A tryptophan sits on a helix of GTP cyclohydrolase from Streptococcus, flanked by acidic side chains, with a histidine and a tyrosine a little further along. This stretch is the heart of the site facing a 122-residue nanobody. All structures here are computed, and effects on binding are judged from a modelled interface rather than measured.

Target sequence: MAFQKTKGRYASFGIATSLPPELIDTFWEIIDHYLKGVFPLNSILTFKIIKNNNYLSYEYFDRKAGTRIVFDYKARFDPFYPETVYIVDNSGIETILLPHELN

Starting nanobody: QVQLVESGGGSVQPGESLRLSCQASGRSISGFAMAWYRQAPGKQRELVARITRLGLTQYGDSAWGRFTISRDNTRNTVYLQMTSLNVEDTAVYYCNGRPYNPYDPDSGDEYWGRGTQVTVSS

Co-folded model of the target and the binder:
């Protein structure tokens, strides 16, 4: 079972230099308050950061379950933010990664 | 230690509105996830609304579309605006808070208020 017991949470260097800390923390808030305990979570979670007028939204995908959930957030959208973000649970070590950093 | 004190409960008729307040003391709630729960006699406590430290909200099925949770960190207060009340909303409403650390999300003590009674009857 993924994301059940957190031993540590990290952001890759690519993520830490591409996103402000507030936006990084929001991924964790979404997992903890909206996904964990509601949906079965795979060991790799797929998110997108998408434009919502002048603000942004987080979009969660689970292709296997057919789940797509959008979380609006009142922070200004920046087209230089990464579009796709993965969050990986490796035995309680949970890491936010850019697509090219997976593997 | 954190103390949570609810207020704003009372008796109203169906269709009326109430605004509940939860005043926190001891610590700032700016780092807390906050929530309202309710419990009617003989029923289990149920989530009414939740708000994260960053302002993301979640509503229970019974509250959807009628209730609004909000927070004012400068007043150390959480609110529940209830509209279109009906008799099934009669319950004791509890304020709940838990400090949230995304890097240790399973830690932190949970705090509960004593509750405020809301009664909806004709």
């Amino acid at each position: 079972m993924a994301f059940q017991k957190t031993k540590g949470r990290y952001a890759s260097f690519g993520i830490a230099t591409s996103l402000p800390p507030e936006l990084i923390d929001t991924f964790w808030e979404i997992i903890d308050h909206y996904l964990k305990g509601v949906f079965p979570l795979n060991s790799i979670l797929t998110f997108k950061i998408i434009k919502n007028n002048n603000y942004l939204s987080y979009e969660y995908f689970d292709r296997k379950a057919g789940t797509r959930i959008v979380f609006d957030y009142k922070a200004r959208f920046d087209p230089f933010y990464p579009e796709t973000v993965y969050i990986v649970d490796n035995s309680g070590i949970e890491t936010i990664l850019l697509p090219h950093e997976l593997n | 230690q954190v103390q949570l004190v609810e207020s704003g409960g009372g008796s109203v008729q169906p269709g009326e509105s109430l605004r509940l307040s939860c005043q926190a003391s001891g610590r700032s709630i700016s780092g807390f996830a906050m929530a309202w729960y309710r419990q009617a006699p003989g029923k289990q406590r149920e989530l009414v609304a939740r708000i994260t430290r960053l302002g993301l909200t979640q509503y229970g099925d019974s509250a959807w579309g009628r209730f609004t949770i909000s927070r004012d960190n400068t007043r150390n207060t959480v609110y529940l605006q209830m509209t279109s009340l009906n008799v099934e909303d009669t319950a004791v409403y509890y304020c709940n808070g838990r400090p949230y650390n995304p890097y240790d999300p399973d830690s932190g003590d949970e705090y509960w208020g004593r509750g405020t009674q809301v009664t909806v009857s004709s």

Numbering is sequential along each chain, with no antibody scheme. At the start, the nanobody's CDR2 lies against target Asp25, Glu29, His33 and Tyr34, while CDR3 reaches Arg9, Trp28 and Asp32. Each candidate makes one change to the template, the best design so far.

Phenylalanine in place of Tyr103, in the binder's CDR3, scores below the template. The tyrosine rests against target Arg9 and Trp28 and hydrogen-bonds to Asp25. Phenylalanine keeps the ring but lacks the hydroxyl, and the candidate has no reliable placement, which suggests that the polar tip helps locate the loop.

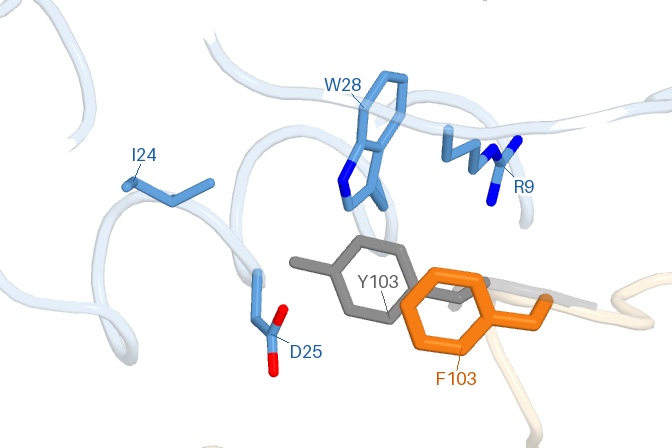
Phenylalanine (orange, new) in place of Tyr103 (gray, old), with target Arg9, Ile24, Asp25 and Trp28 in blue. The close-ups each come from a single predicted structure, whose polar contacts are dashed; a bond that most other predictions lack is treated as absent in the text.

With tryptophan in place of Tyr100, also in CDR3, the modelled interface deteriorates. Tyr100 lies against target Glu29, Asp32 and His33, hydrogen-bonding to Asp32 and the backbone of Trp28. The variant's position is uncertain; a bulkier ring with its donor elsewhere probably cannot reproduce that fit.

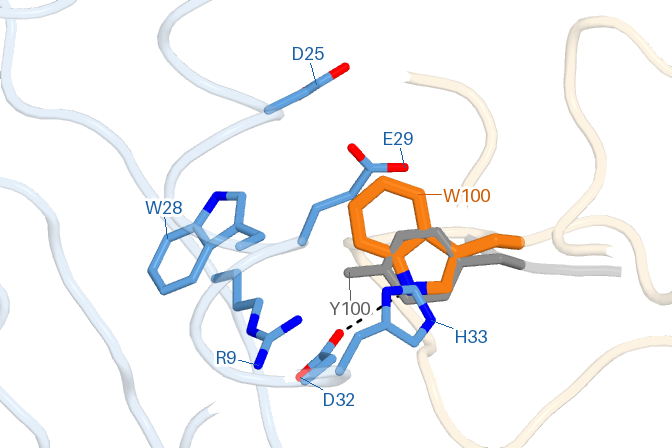
Tryptophan in place of Tyr100, near target Trp28, Glu29, Asp32 and His33.

Asparagine in place of Tyr100 scores far below the template and yields no dependable docking. It can form hydrogen bonds, but is probably too short to reach the tyrosine's partners and has no ring to lay along the helix. This position appears to need both tyrosine's shape and its reach.

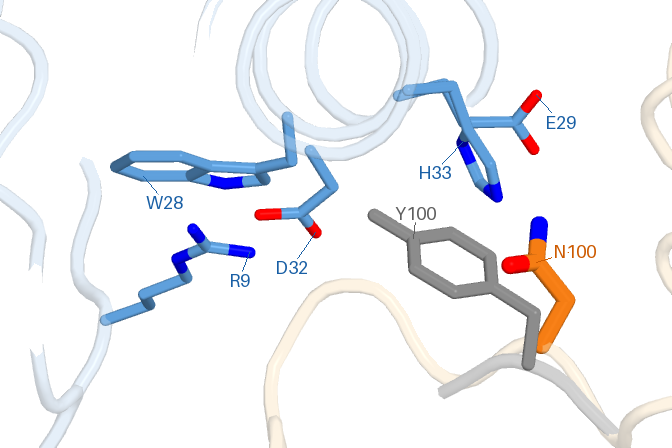
Asparagine in place of Tyr100, overlaid on the template's pose beside target Trp28, Glu29, Asp32 and His33.

The modelled interface deteriorates with aspartate in place of Tyr103, and the binder's placement becomes unclear. The ring that met target Arg9 and Trp28 is gone. Although a carboxylate could pair with Arg9, it may be repelled by Asp25, the tyrosine's hydrogen-bond partner.

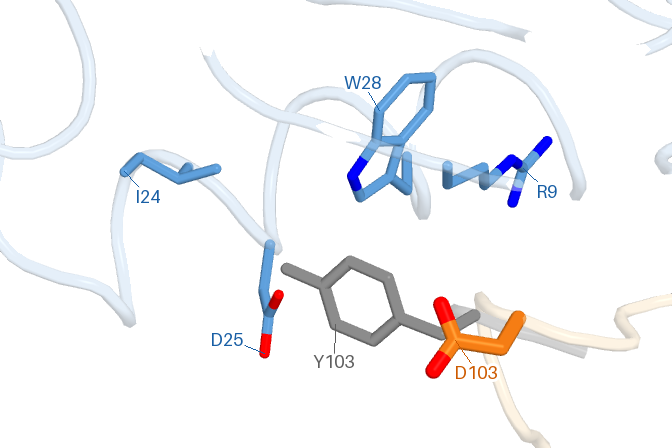
Aspartate in place of Tyr103, with target Arg9, Asp25 and Trp28.

Valine in place of Thr52, in CDR2, scores about level with the template, which is retained. Threonine hydrogen-bonds to target Glu29 and touches His33. Valine, nearly the same shape, gives up the bond but nestles against Glu29, His33 and Tyr34. The hydroxyl seems dispensable when a similarly sized group fills the space.

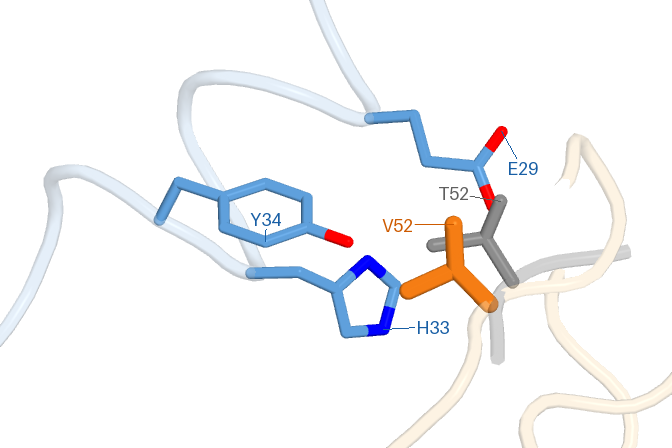
Valine in place of Thr52, with target Glu29, His33 and Tyr34.

A candidate with arginine in place of Tyr103 scores below the template, and its orientation is unresolved. Arginine could pair with target Asp25, but it would also bring positive charge toward Arg9. Neither charge nor a bare ring substitutes here, so the combination of ring and hydroxyl probably matters.

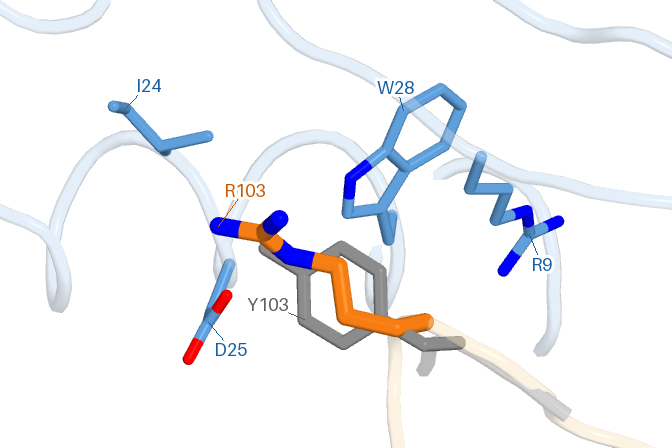
Arginine in place of Tyr103, with target Arg9, Asp25 and Trp28.

Given aspartate in place of Thr52, the modelled interface deteriorates. No trustworthy arrangement emerges, but the change would put a negative charge where threonine bonds to target Glu29, making repulsion a likely cause.

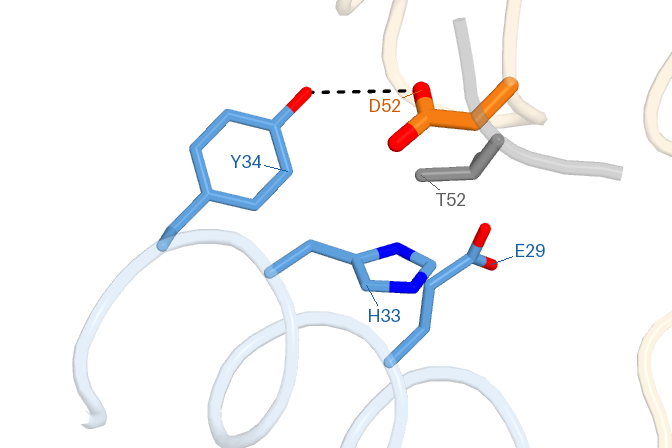
Aspartate in place of Thr52, beside target Glu29, His33 and Tyr34.

Arginine in place of Thr52 scores far below the template, also without a settled position. Its charge complements target Glu29, yet the long side chain presumably cannot fit where threonine sits against the helix. An opposite charge is of little use without room for it.

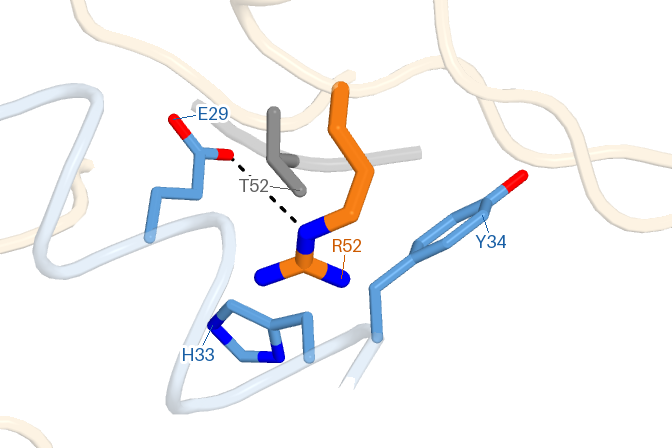
Arginine in place of Thr52, beside target Glu29, His33 and Tyr34.

In CDR1, glycine in place of Ala33 scores below the template and leaves the docking in doubt. The alanine only grazes target His33, so contacts explain little. Glycine may loosen the binder's own backbone.

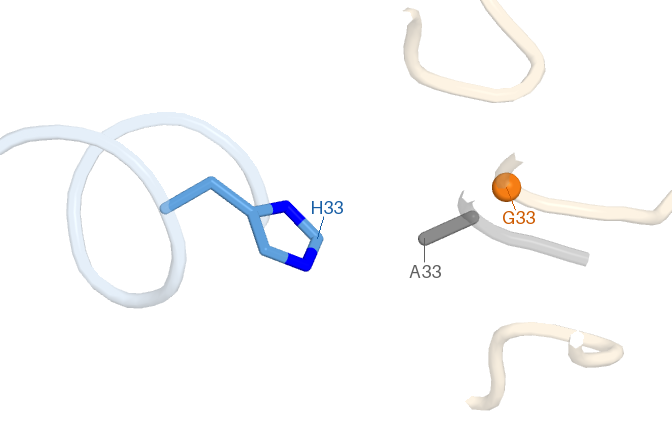
Glycine in place of the binder's Ala33, near target His33.

Alanine in place of Pro105, in CDR3, makes the modelled interface deteriorate. The proline just brushes target Thr6, Arg9 and Asp32, and the variant cannot be placed with confidence. Proline's ring may matter more for holding the loop that presents Tyr100 and Tyr103 than for these light contacts.

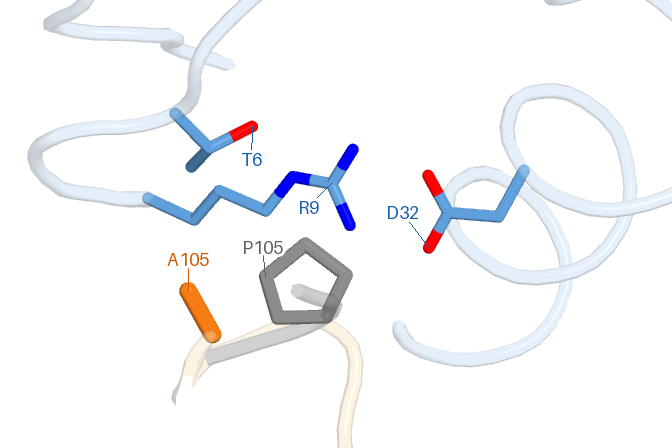
Alanine in place of Pro105, overlaid on the template's pose near target Thr6, Arg9 and Asp32.

Tyrosine in place of Arg50, in CDR2, scores below the template. The arginine makes only glancing contact with target His33, so there is little direct interaction to lose. With no reliable geometry for the variant the cause is unclear, though a long, rigid ring may crowd the helix.

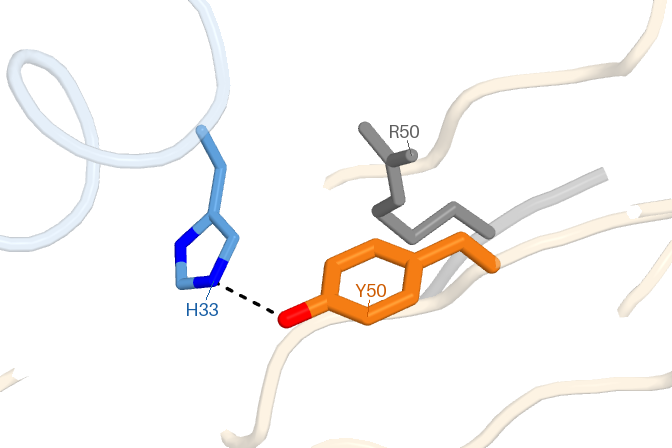
Tyrosine in place of Arg50, near target His33.

With histidine in place of Arg50, the modelled interface improves greatly, and this candidate becomes the template. Where arginine scarcely met the target, histidine lies against His33 and Tyr34 and hydrogen-bonds to Tyr34. Elsewhere, binder Thr52 closes on Glu29, and Leu54 gains contact with Asp25 and a backbone hydrogen bond to Tyr73, while Thr57 loses its backbone bond to Tyr34. A compact polar ring seems to fit where the longer arginine and tyrosine fit less well.

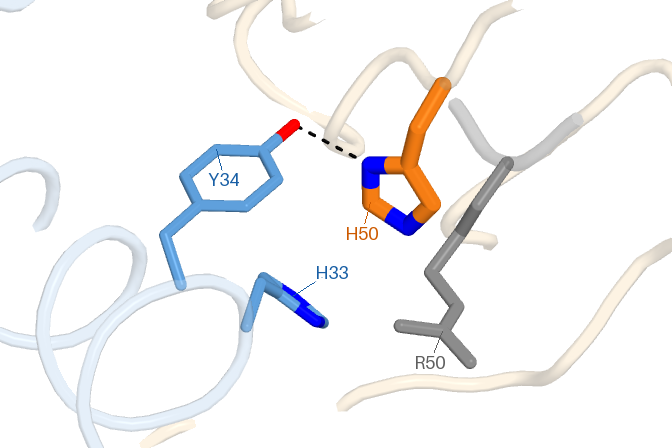
Histidine in place of Arg50, with target His33 and Tyr34.

On the His50 template, proline in place of Thr52 scores far below it. Threonine here hydrogen-bonds to target Glu29 and sits against Glu29, His33 and Tyr34. The variant finds no convincing placement; proline lacks a backbone NH and constrains the chain, so it may distort CDR2.

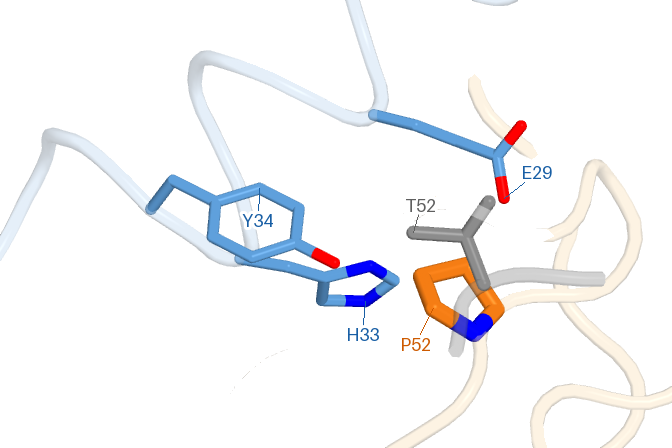
Proline in place of Thr52, with target Glu29, His33 and Tyr34.

Glycine in place of Gln58, in CDR2, scores far above the template and is carried forward with His50. Glutamine leans on target Tyr34 and Phe71, whereas glycine only skims Asp72 and Tyr73, and the binder shifts. Framework Leu47 now meets Tyr34, His50 trades contact with His33 for Tyr73, and Arg53 makes a backbone hydrogen bond to Glu29. Binder Thr52 loses its bond to Glu29 and its contact with His33. Removing the side chain apparently lets the nanobody settle into a better overall fit.

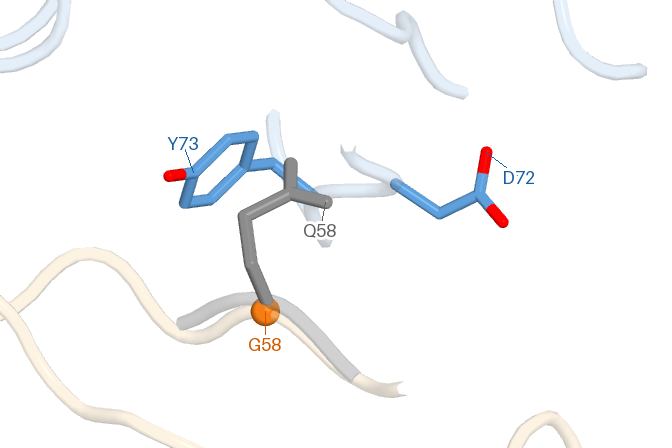
Glycine in place of Gln58, with the two binders overlaid near target Asp72 and Tyr73.

The modelled interface deteriorates with lysine in place of Gly58. Lysine rests on target Tyr34, as glutamine did, and the shift reverses. Binder His50 and Thr52 regain their contacts with His33, and Thr52 its bond to Glu29, while the new contacts of Leu47, His50 and Arg53 disappear. This supports the idea that a long side chain here obstructs the preferred seating.

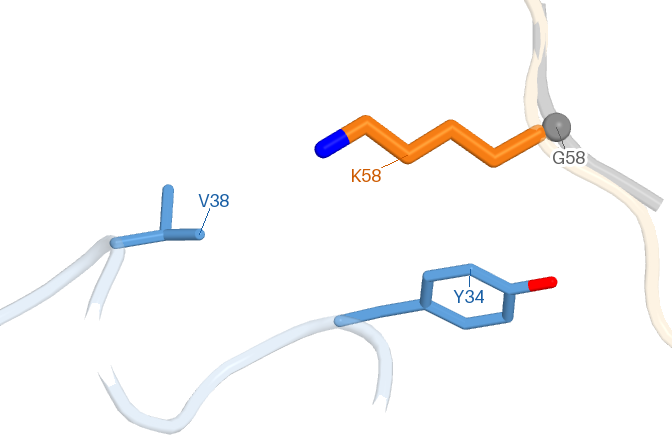
Lysine in place of Gly58, with the two binders overlaid near target Tyr34 and Val38.

Isoleucine in place of Thr52 scores far below the His50/Gly58 template, with no credible docking. Threonine now simply presses against target Glu29, so there is no hydrogen bond to lose. Isoleucine is only one carbon larger than the valine tolerated earlier, which suggests a tight space, although valine was tried in a different pose.

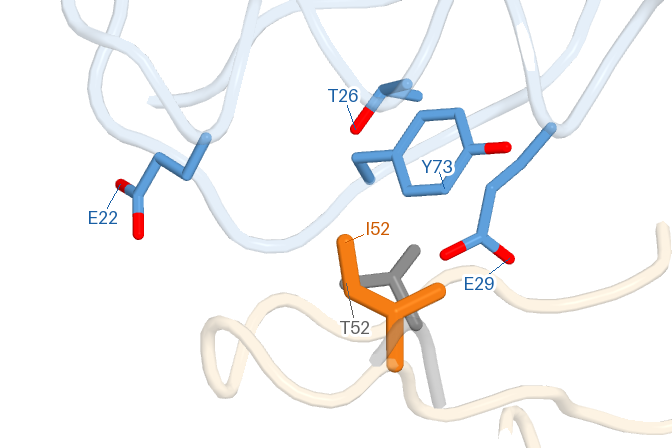
Isoleucine in place of Thr52, overlaid on the template's pose near target Glu22, Thr26, Glu29 and Tyr73.

With alanine in place of Arg98, in CDR3, the modelled interface deteriorates sharply. Arginine lies against target His33, whereas alanine keeps no consistent contact. The binder shifts, gaining and losing the same contacts as it did with lysine at 58. Arg98 probably supports the preferred seating by covering His33, which His50 and Thr52 have left.

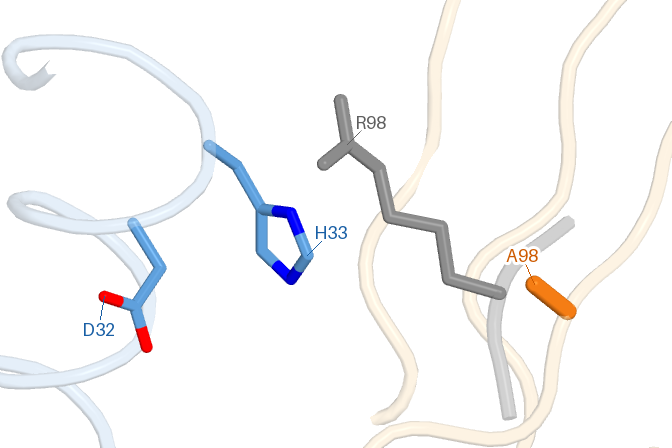
Alanine in place of Arg98, with target Asp32 and His33.

The best design overall carries histidine in place of Arg50 and glycine in place of Gln58. It scores far above the starting nanobody, and its interface is predicted with confidence.

Final nanobody: QVQLVESGGGSVQPGESLRLSCQASGRSISGFAMAWYRQAPGKQRELVAHITRLGLTGYGDSAWGRFTISRDNTRNTVYLQMTSLNVEDTAVYYCNGRPYNPYDPDSGDEYWGRGTQVTVSS

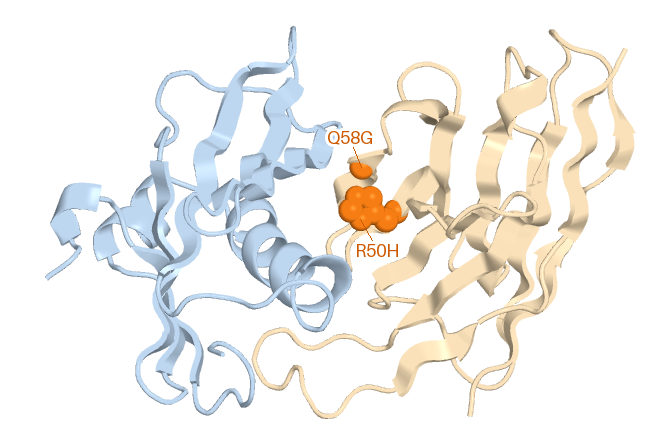
The whole final complex, with the target pale blue, the binder pale orange and the positions that differ from the start as orange spheres.

Against this target, the predictions favor tyrosine at binder position 100, lying along the helix and hydrogen-bonding to Asp32 and the target backbone. They also favor Tyr103 and Pro105, both tested only in the starting design and both finally resting on target Arg9, along with Ala33 in CDR1 and Arg98 against target His33. In CDR2 they favor a compact polar ring at 50 to engage Tyr34 and Tyr73, a small neutral residue at 52 beside Glu29, and glycine at 58.

Several untested positions complete the modelled interface. Binder Arg53 and Asp106 form salt bridges with target Asp25 and Lys36, respectively. Thr57 and Tyr59 pair backbone to backbone with target Lys74 and Asp72, while Leu47, Leu54, Leu56, Pro102 and Trp64 supply nonpolar contact. Binder Asp61 remains close to the like-charged Asp72 of the target, a possible liability.

The predictions disfavor replacing Tyr100 or Tyr103, putting charge, extra bulk or proline at 52, and placing long side chains at 50 or 58. They also warn against trimming Ala33, Arg98 or Pro105, however modest their contacts look.